Nanobody variants against a Campylobacterales copper-binding protein

The target is a copper-binding protein from Campylobacterales, or possibly one domain of it: MKSKILSTMCMGLLAVTPMVSGMEMSGENHVHPKSTVVSENTVHATGTIKAIAENHESVRIFHNPIPELRWSSMLMPFDVMDHELTHPLSVGDRVEFEFIQKDGKNIIVRMKKQ

The starting binder is a nanobody of 121 residues: QVQLVESGGALVQPGGSLRLSCAASGFTLSFYSMRWYRQAPGKEREWVAYISYKDGRTSYEDSVKGRFTISRDDARNTVYLQMNSLKPEDTAVYYCAKMPKFRTEDNVGSWGQGTQVTVSS

Predicted structure:
Amino acid sequence: MKSKILSTMCMGLLAVTPMVSGMEMSGENHVHPKSTVVSENTVHATGTIKAIAENHESVRIFHNPIPELRWSSMLMPFDVMDHELTHPLSVGDRVEFEFIQKDGKNIIVRMKKQ
Amino acid sequence: QVQLVESGGALVQPGGSLRLSCAASGFTLSFYSMRWYRQAPGKEREWVAYISYKDGRTSYEDSVKGRFTISRDDARNTVYLQMNSLKPEDTAVYYCAKMPKFRTEDNVGSWGQGTQVTVSS
């Protein structure tokens, strides 16, 4: 039986960023292409799929280091925004993915097999 | 004991249609999402279709979208794959699968024996 010991390393470096809503200045008044609209914090990462939930709305990934967040390699759970991203994947696949940090969760918004 | 028995595979011409069935026993189908996979000779097994037990949501591999339809009949404990506009690249053994709550290296789910679909002129 595989140990889930690495799951204890899933830490709350989820701490982080306040959510920034787009400040849409689309009034008329007007001057705004809205550079005040801020994308969610999108983080690029790579890793290996270690588990896939049956509903395909979450995965566990042993990710490579993510310097942008100061994360070392770690087995972490990720939610998946669009479950269709995971249906073609298998346990053991190497993936490239992008995620946002929202409401204390790491949510994959884009993913593909390498 | 869990069993999945696929049937309905046949030799068909390109453009033809087949309906595969997966008869489940040893568990209650309505509690589980189900999937179809296929494996062509010399290739890795690949996912084809998915259907959720909760809301009937479906998903398909890109090359079969619009041609294949997965469905379930929980009262008959059976899953189906309707395959239309068949192409030679659809030639494979087709497998029905019951997935565990989490798929891991050590728990890959339950699989049937497969049914052969051959698309050839």
């Amino acid at each position: 039986m595989k140990s889930k010991i690495l799951s204890t390393m899933c830490m709350g470096l989820l701490a982080v960023t306040p959510m920034v809503s787009g400040m849409e200045m689309s009034g008329e008044n007007h001057v705004h292409p809205k550079s005040t609209v801020v994308s969610e914090n999108t983080v690029h990462a790579t890793g290996t799929i270690k588990a896939i939930a049956e509903n395909h709305e979450s995965v566990r990934i042993f990710h490579n280091p993510i310097p942008e967040l100061r994360w070392s390699s770690m087995l972490m759970p990720f939610d998946v925004m669009d479950h269709e991203l995971t249906h073609p994947l298998s346990v053991g696949d190497r993936v490239e993915f992008e995620f946002i940090q929202k409401d204390g969760k790491n949510i994959i918004v884009r993913m593909k097999k390498q | 004991q869990v069993q999945l028995v696929e049937s309905g595979g046949a030799l068909v011409q390109p453009g033809g249609s087949l309906r595969l069935s997966c008869a489940a026993s040893g568990f209650t189908l309505s509690f589980y999402s189900m999937r179809w996979y296929r494996q062509a000779p010399g290739k890795e097994r690949e996912w084809v279709a998915y259907i959720s037990y909760k809301d009937g949501r479906t998903s398909y591999e890109d090359s079969v979208k619009g041609r294949f339809t997965i469905s379930r009949d929980d009262a008959r404990n059976t899953v189906y794959l309707q395959m239309n506009s068949l192409k030679p690249e659809d030639t494979a053994v087709y497998y029905c699968a019951k997935m565990p709550k989490f798929r891991t290296e050590d728990n890959v789910g339950s699989w049937g024996q497969g049914t052969q679909v051959t698309v050839s002129s």

Residues are numbered sequentially along each chain, not by an antibody scheme. All structures and binding effects here are model predictions, so experiments might show something different.

The site has two parts. Target K50 to R60 form two strands joined by a polar loop, E54 to E57. The binder's CDR3 lies along this stretch, with K101 and R103 making backbone-to-backbone hydrogen bonds to target E54 and I52, and F102 resting against the first strand. The other part is a target helix bearing H83, E84 and H87, followed by a loop with P88 and V91. Binder R35, W47, Y50 and S59 gather around target H87, while binder R57 bridges the two parts.

1. E105P is likely detrimental to binding relative to the starting design. Binder E105, in CDR3, only grazes target K50 and V91, yet the variant has no reliable pose. Proline restricts the backbone, so it may distort the loop as well as remove a charge near the target lysine.

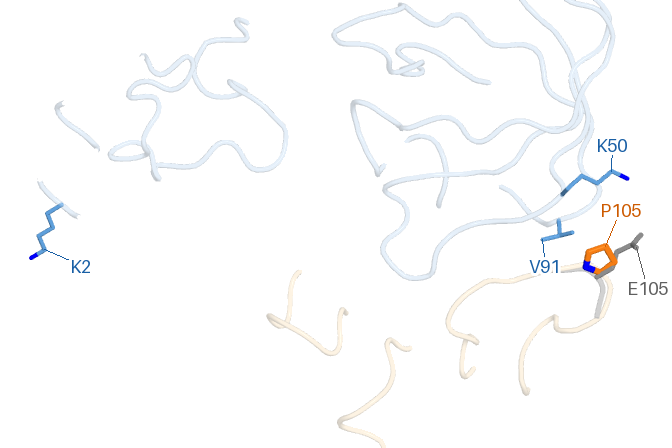
E105P near target K50 and V91, with the old side chain in gray, the new one in orange and target residues in blue. Only one of the repeated predictions is pictured each time, with dashes for its possible hydrogen bonds; the text goes by what most predictions agree on, which may be fewer bonds.

2. The Y50T+R57Q variant is predicted to bind less strongly than the starting design. In CDR2, Y50 lies against target H87, while R57 forms a salt bridge with target E57 and hydrogen-bonds to target H83 and the N55 backbone. The variant cannot be placed with confidence. Neutral glutamine cannot keep a salt bridge, a plausible cost, though the two mutations are not separated.

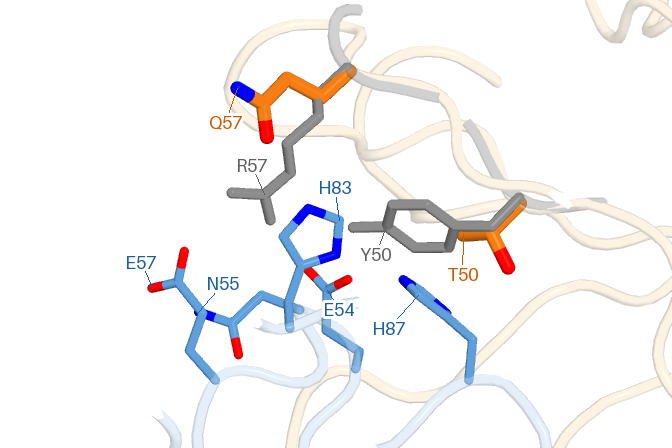
Y50T+R57Q laid onto the earlier design's pose, with target N55, E57, H83 and H87.

3. Within the binder, R103Q+T104I decreases predicted affinity. Besides its backbone bond to target I52, binder R103 contacts target V91, and its neighbour T104 meets target A51. No dependable pose emerges after the change, and either mutation could be unsettling this part of CDR3.

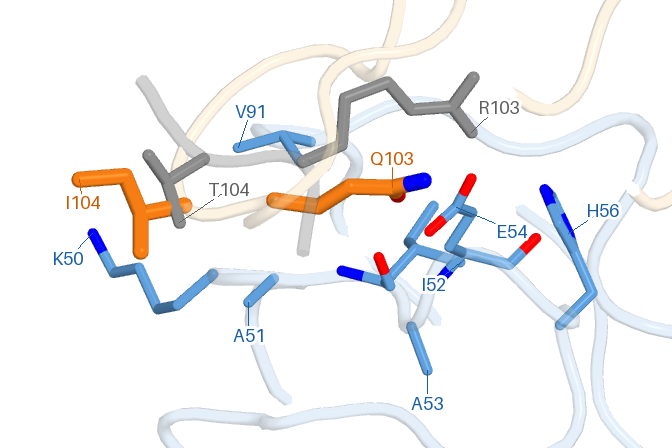
R103Q+T104I with target A51, I52, H56 and V91.

4. Swapped into the starting design, V108L is expected to boost binding. Binder V108, in CDR3, has no steady target contact, whereas the longer leucine reaches target V91. This pairing of nonpolar side chains probably helps. Elsewhere, binder E105 gains a salt bridge with target K50, and binder R57 loses its hydrogen bond to target H83. V108L is carried forward.

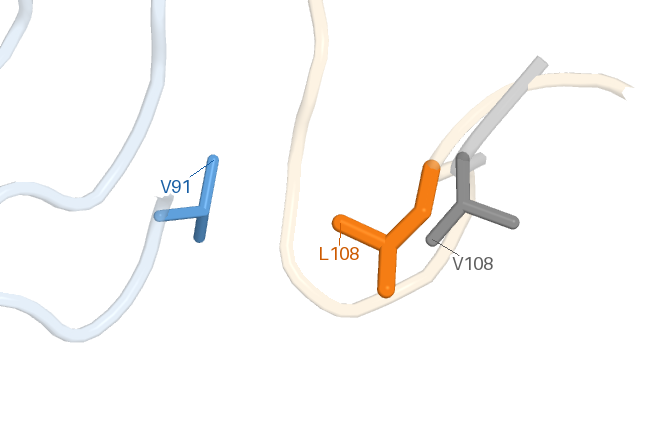
V108L beside target V91.

5. R103L is likely to harm binding relative to the best design so far. In that design, binder R103 lies against target I52, bonds to its backbone and also hydrogen-bonds to target H56. The variant's placement is uncertain. Leucine could in principle keep a backbone bond, so the loss of arginine's long, polar side chain is the likelier cause.

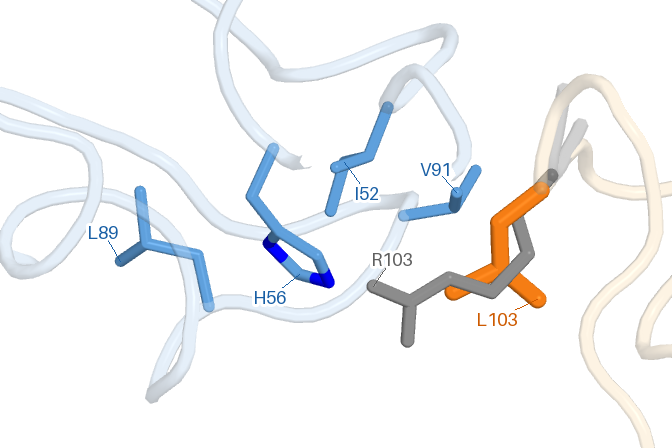
R103L with target I52, H56, L89 and V91.

6. The M99L+F102W variant is predicted to bind far more strongly than the best design so far. In CDR3, F102 at this stage contacts only target A53, while tryptophan spreads over target A51, I52 and A53 on one strand and S58, V59 and R60 on the other. Binder L99 just brushes target E54, where methionine had no steady contact. Binder Y50 also gains contact with target H56, as binder R35 loses its hydrogen bond to that histidine. Burial of both strands under the broad indole ring is an appealing explanation, but L99 may contribute. Both mutations are kept.

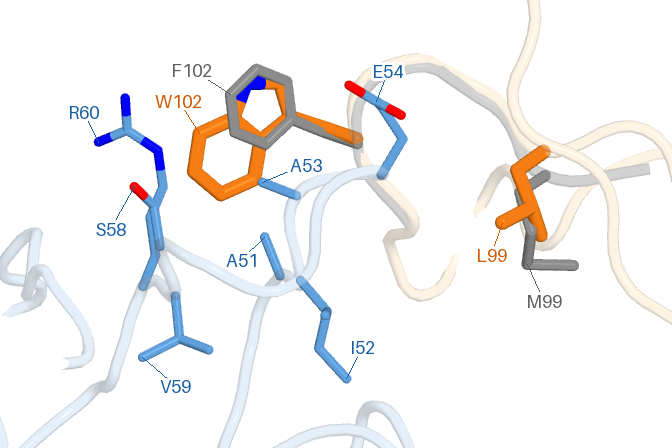
M99L+F102W with target A51 to E54 and S58 to R60.

7. S33I+P100N greatly decreases the binder's computed affinity. S33, in CDR1, hydrogen-bonds to target E54, which P100 in CDR3 touches only lightly. The variant finds no convincing pose. Isoleucine replaces a hydroxyl with nonpolar bulk beside a carboxylate, and losing proline may loosen CDR3. Either could be responsible.

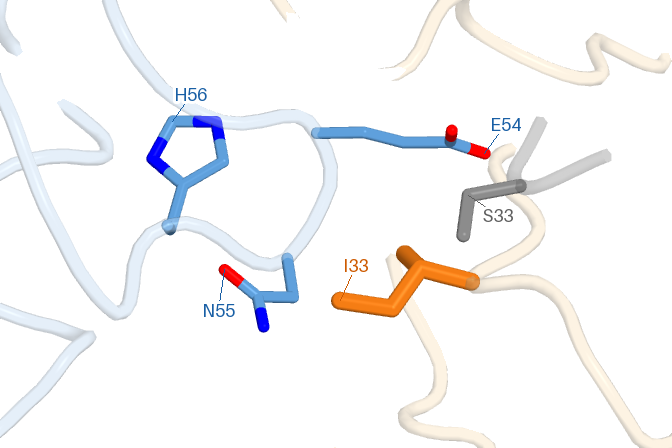
S33I with target E54, N55 and H56.

8. Introduced into the best design so far, W102L+L108W severely impairs modelled binding. Binder L102 retains target A51 and A53 but loses target I52 and the second strand, and binder W108 fails to keep leucine's contact with target V91. Both positions stay hydrophobic, which suggests that size and shape matter too.

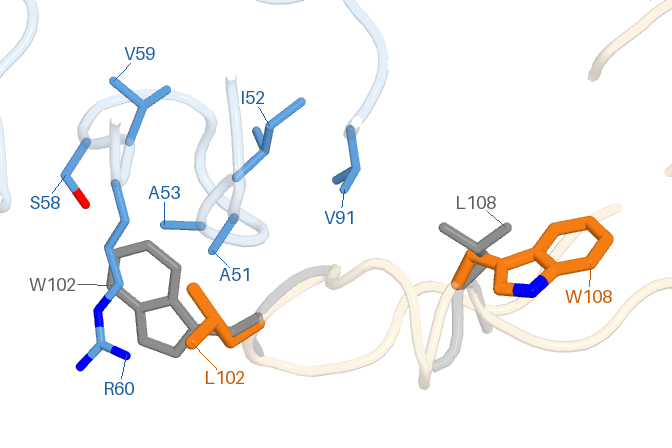
W102L+L108W with target A51 to A53, S58 to R60 and V91.

9. R57V+T104I is likely very detrimental to binding compared with the best design so far. Valine has neither the charge nor the reach that binder R57 uses to engage target N55, E57 and H83, while binder T104 only skims target K50, A51 and V91. The arginine looks like the greater loss, but there is no trustworthy pose, and T104I also appears in variant 3.

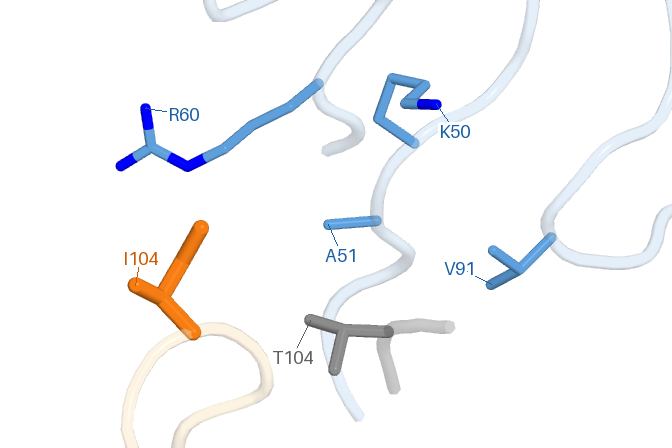
T104I laid onto the earlier design's pose, with target K50, A51, R60 and V91.

10. The K101R variant is expected to bind about as strongly as the best design so far. Lysine and arginine make the same backbone hydrogen bond from CDR3 to target E54, and both are positive, which probably explains the tolerance. The binder keeps K101.

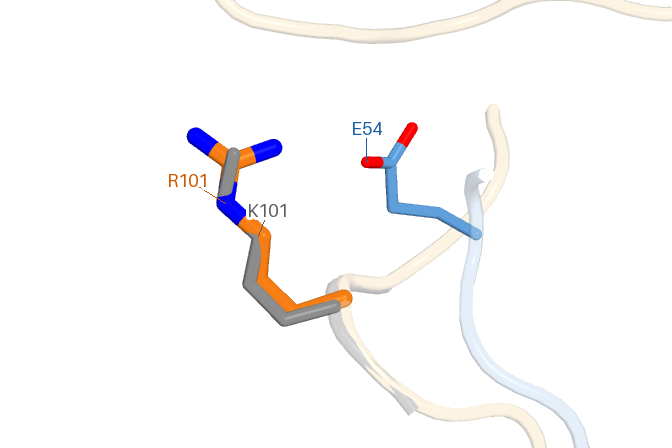
K101R beside target E54.

11. Within CDR3, K101E+E105P sharply lowers predicted affinity. The bond from binder K101 to target E54 uses the backbone, but glutamate would bring a like charge near that acidic residue. Binder E105 has only glancing contacts, and the variant's pose is unresolved. Since E105P is already unfavorable alone, repulsion cannot be assumed to explain the whole drop.

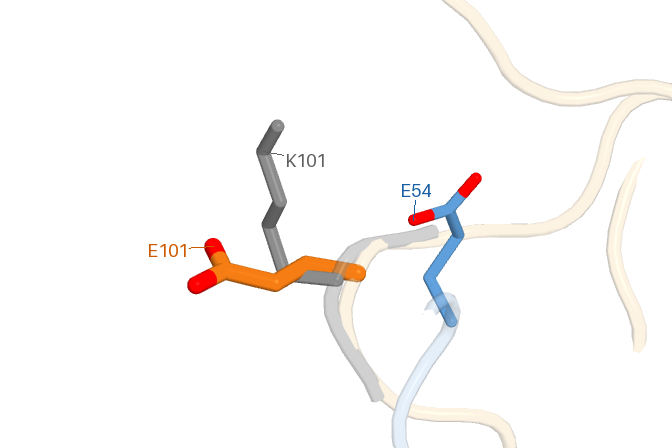
K101E beside target E54.

12. Swapped into the best design so far, Y53W+S59I is predicted to weaken binding greatly. In CDR2, W53 hydrogen-bonds to target E54, where tyrosine simply rested against it. Binder I59 gives up serine's hydrogen bond to target E84 and lies against target H83, E84 and H87, while framework K65 gains a salt bridge with target E84. These contacts do not readily explain the loss, although covering a polar helix face with isoleucine may be costly.

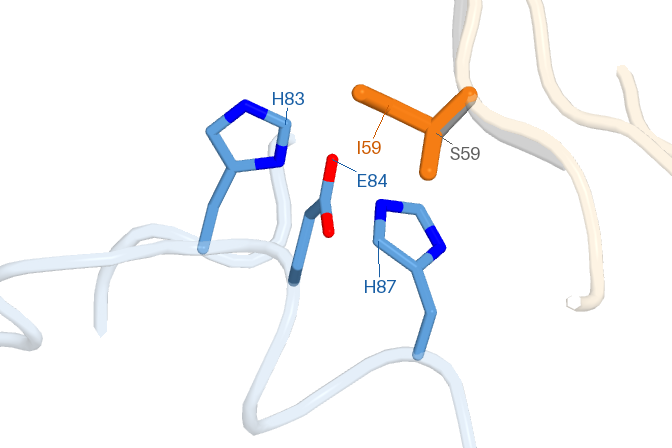
S59I with target H83, E84 and H87, the old binder laid onto the new pose.

13. Y53S is likely neutral for binding relative to the best design so far. Binder Y53 leans on target E54, which serine hardly reaches, so the ring's contact seems to add little. The mutation is not carried forward.

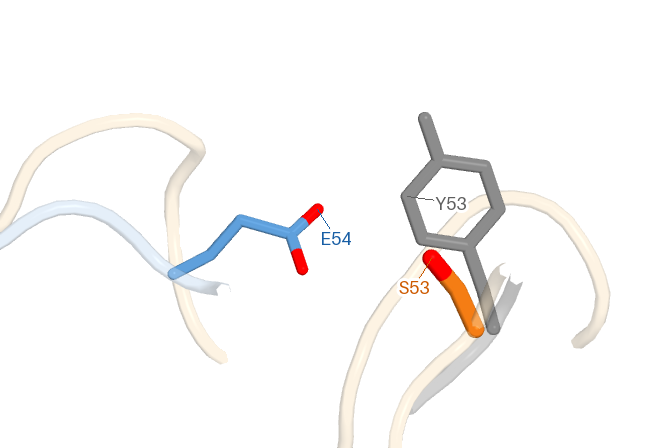
Y53S beside target E54.

14. The S33H+R57L variant is computed to bind far less strongly than the best design so far. Binder H33 touches target E54 without serine's hydrogen bond, and binder L57 keeps none of arginine's contacts with target N55, E57 and H83. Nearby, binder Y50 and R103 lose hydrogen bonds to target E54 and H56, respectively. Binder R35 regains target H56 and binder R103 settles against target I52, but these gains apparently cannot offset the lost polar contacts.

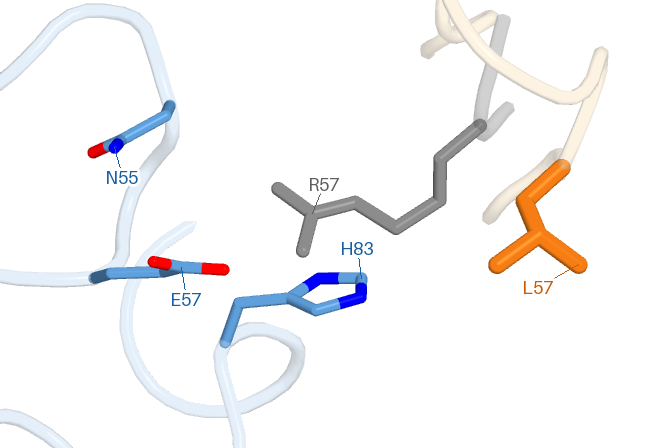
R57L with target N55, E57 and H83.

15. R35L+S59N greatly reduces the binder's expected affinity. R35, in CDR1, hydrogen-bonds to the backbone of target H87, while binder S59 sits against that histidine and bonds to target E84. No reliable pose remains. Leucine's side chain cannot donate a hydrogen bond, and asparagine may fit poorly in serine's place, but their effects cannot be told apart.

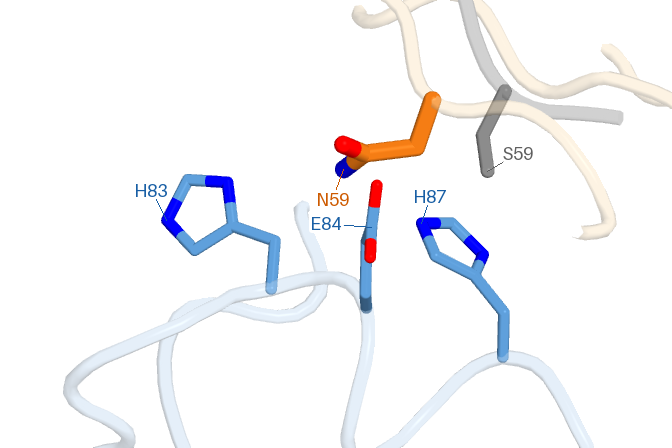
S59N with target H83, E84 and H87.

16. Placed in the best design so far, Y53S+R103I strongly impairs predicted binding. Binder S53 again barely reaches target E54, and because Y53S alone is neutral, R103I is the probable cause. Isoleucine keeps the backbone bond and lies against target I52, but loses the hydrogen bond to target H56. Binder L108 also parts from target V91. New hydrogen bonds from binder R35 and R57 to target H56 and H83 do not appear to compensate.

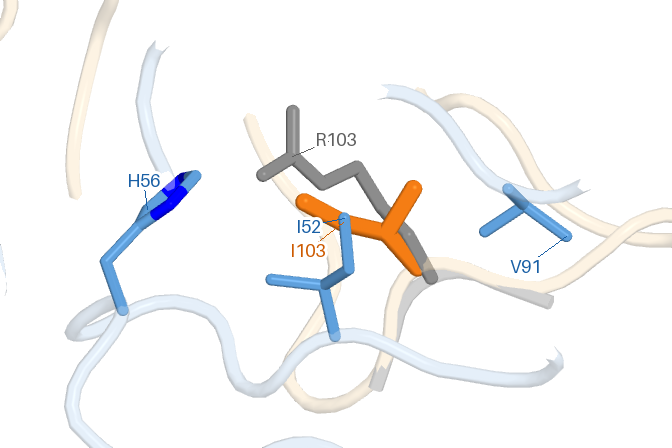
R103I with target I52, H56 and V91.

17. Y50N+Y53L is likely beneficial for binding relative to the best design so far. Binder N50 stays against target H87 but gives up tyrosine's contacts with target E54 and H56, and binder L53 only grazes target E54. Meanwhile, binder R35 regains its hydrogen bond to target H56, and binder R103 gains packing against target I52. Smaller CDR2 side chains may let their neighbours settle better, but the same gains occur in variant 14, so the contacts are an incomplete explanation. Both mutations are kept.

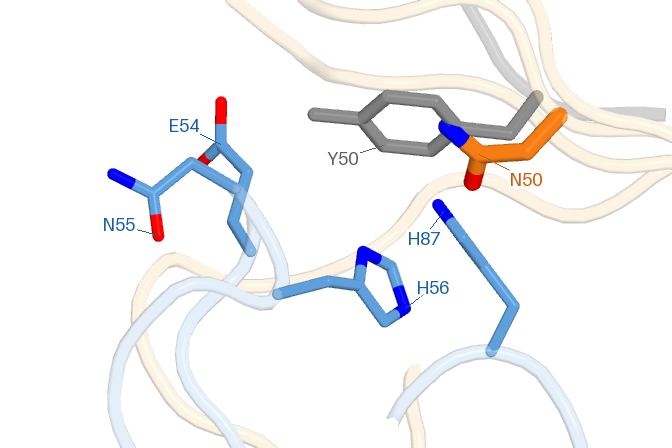
Y50N with target E54, N55, H56 and H87.

The best design overall carries Y50N+Y53L+M99L+F102W+V108L, has a confidently modelled interface and is predicted to bind far more strongly than the start: QVQLVESGGALVQPGGSLRLSCAASGFTLSFYSMRWYRQAPGKEREWVANISLKDGRTSYEDSVKGRFTISRDDARNTVYLQMNSLKPEDTAVYYCAKLPKWRTEDNLGSWGQGTQVTVSS

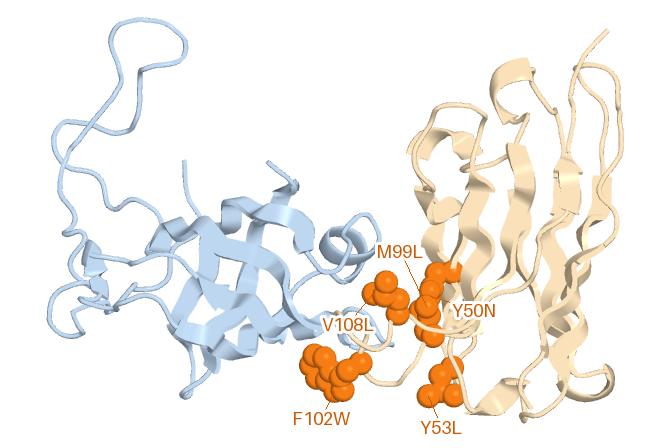
The whole final complex, with the target in pale blue, the binder in pale orange and side chains that differ from the start as orange spheres.

On the target's strands, the predictions favor a CDR3 that combines backbone hydrogen bonds to target I52 and E54 with well-sized hydrophobic side chains. That means a broad tryptophan at binder 102, introduced together with L99, and a leucine at binder 108 to reach target V91. They also favor arginine at binder 103, which can bond to target H56, and accept either lysine or arginine at binder 101.

Around the target's polar loop and helix, the favored design keeps polar partners: small hydroxyls at binder 33 and 59 for target E54 and E84, arginine at binder 35 for target H56 and H87, and arginine at binder 57 for target N55 and E57. The evidence for these comes from paired mutations, and framework W47, which covers target H87 and P88, is untested. Binder positions 50 and 53 need not be aromatic, and asparagine with leucine is the preferred pair. The predictions argue against proline at binder 105 and aliphatic residues at binder 103 and, less certainly, against a negative charge at binder 101 or nonpolar replacements for the other interface serines and arginines.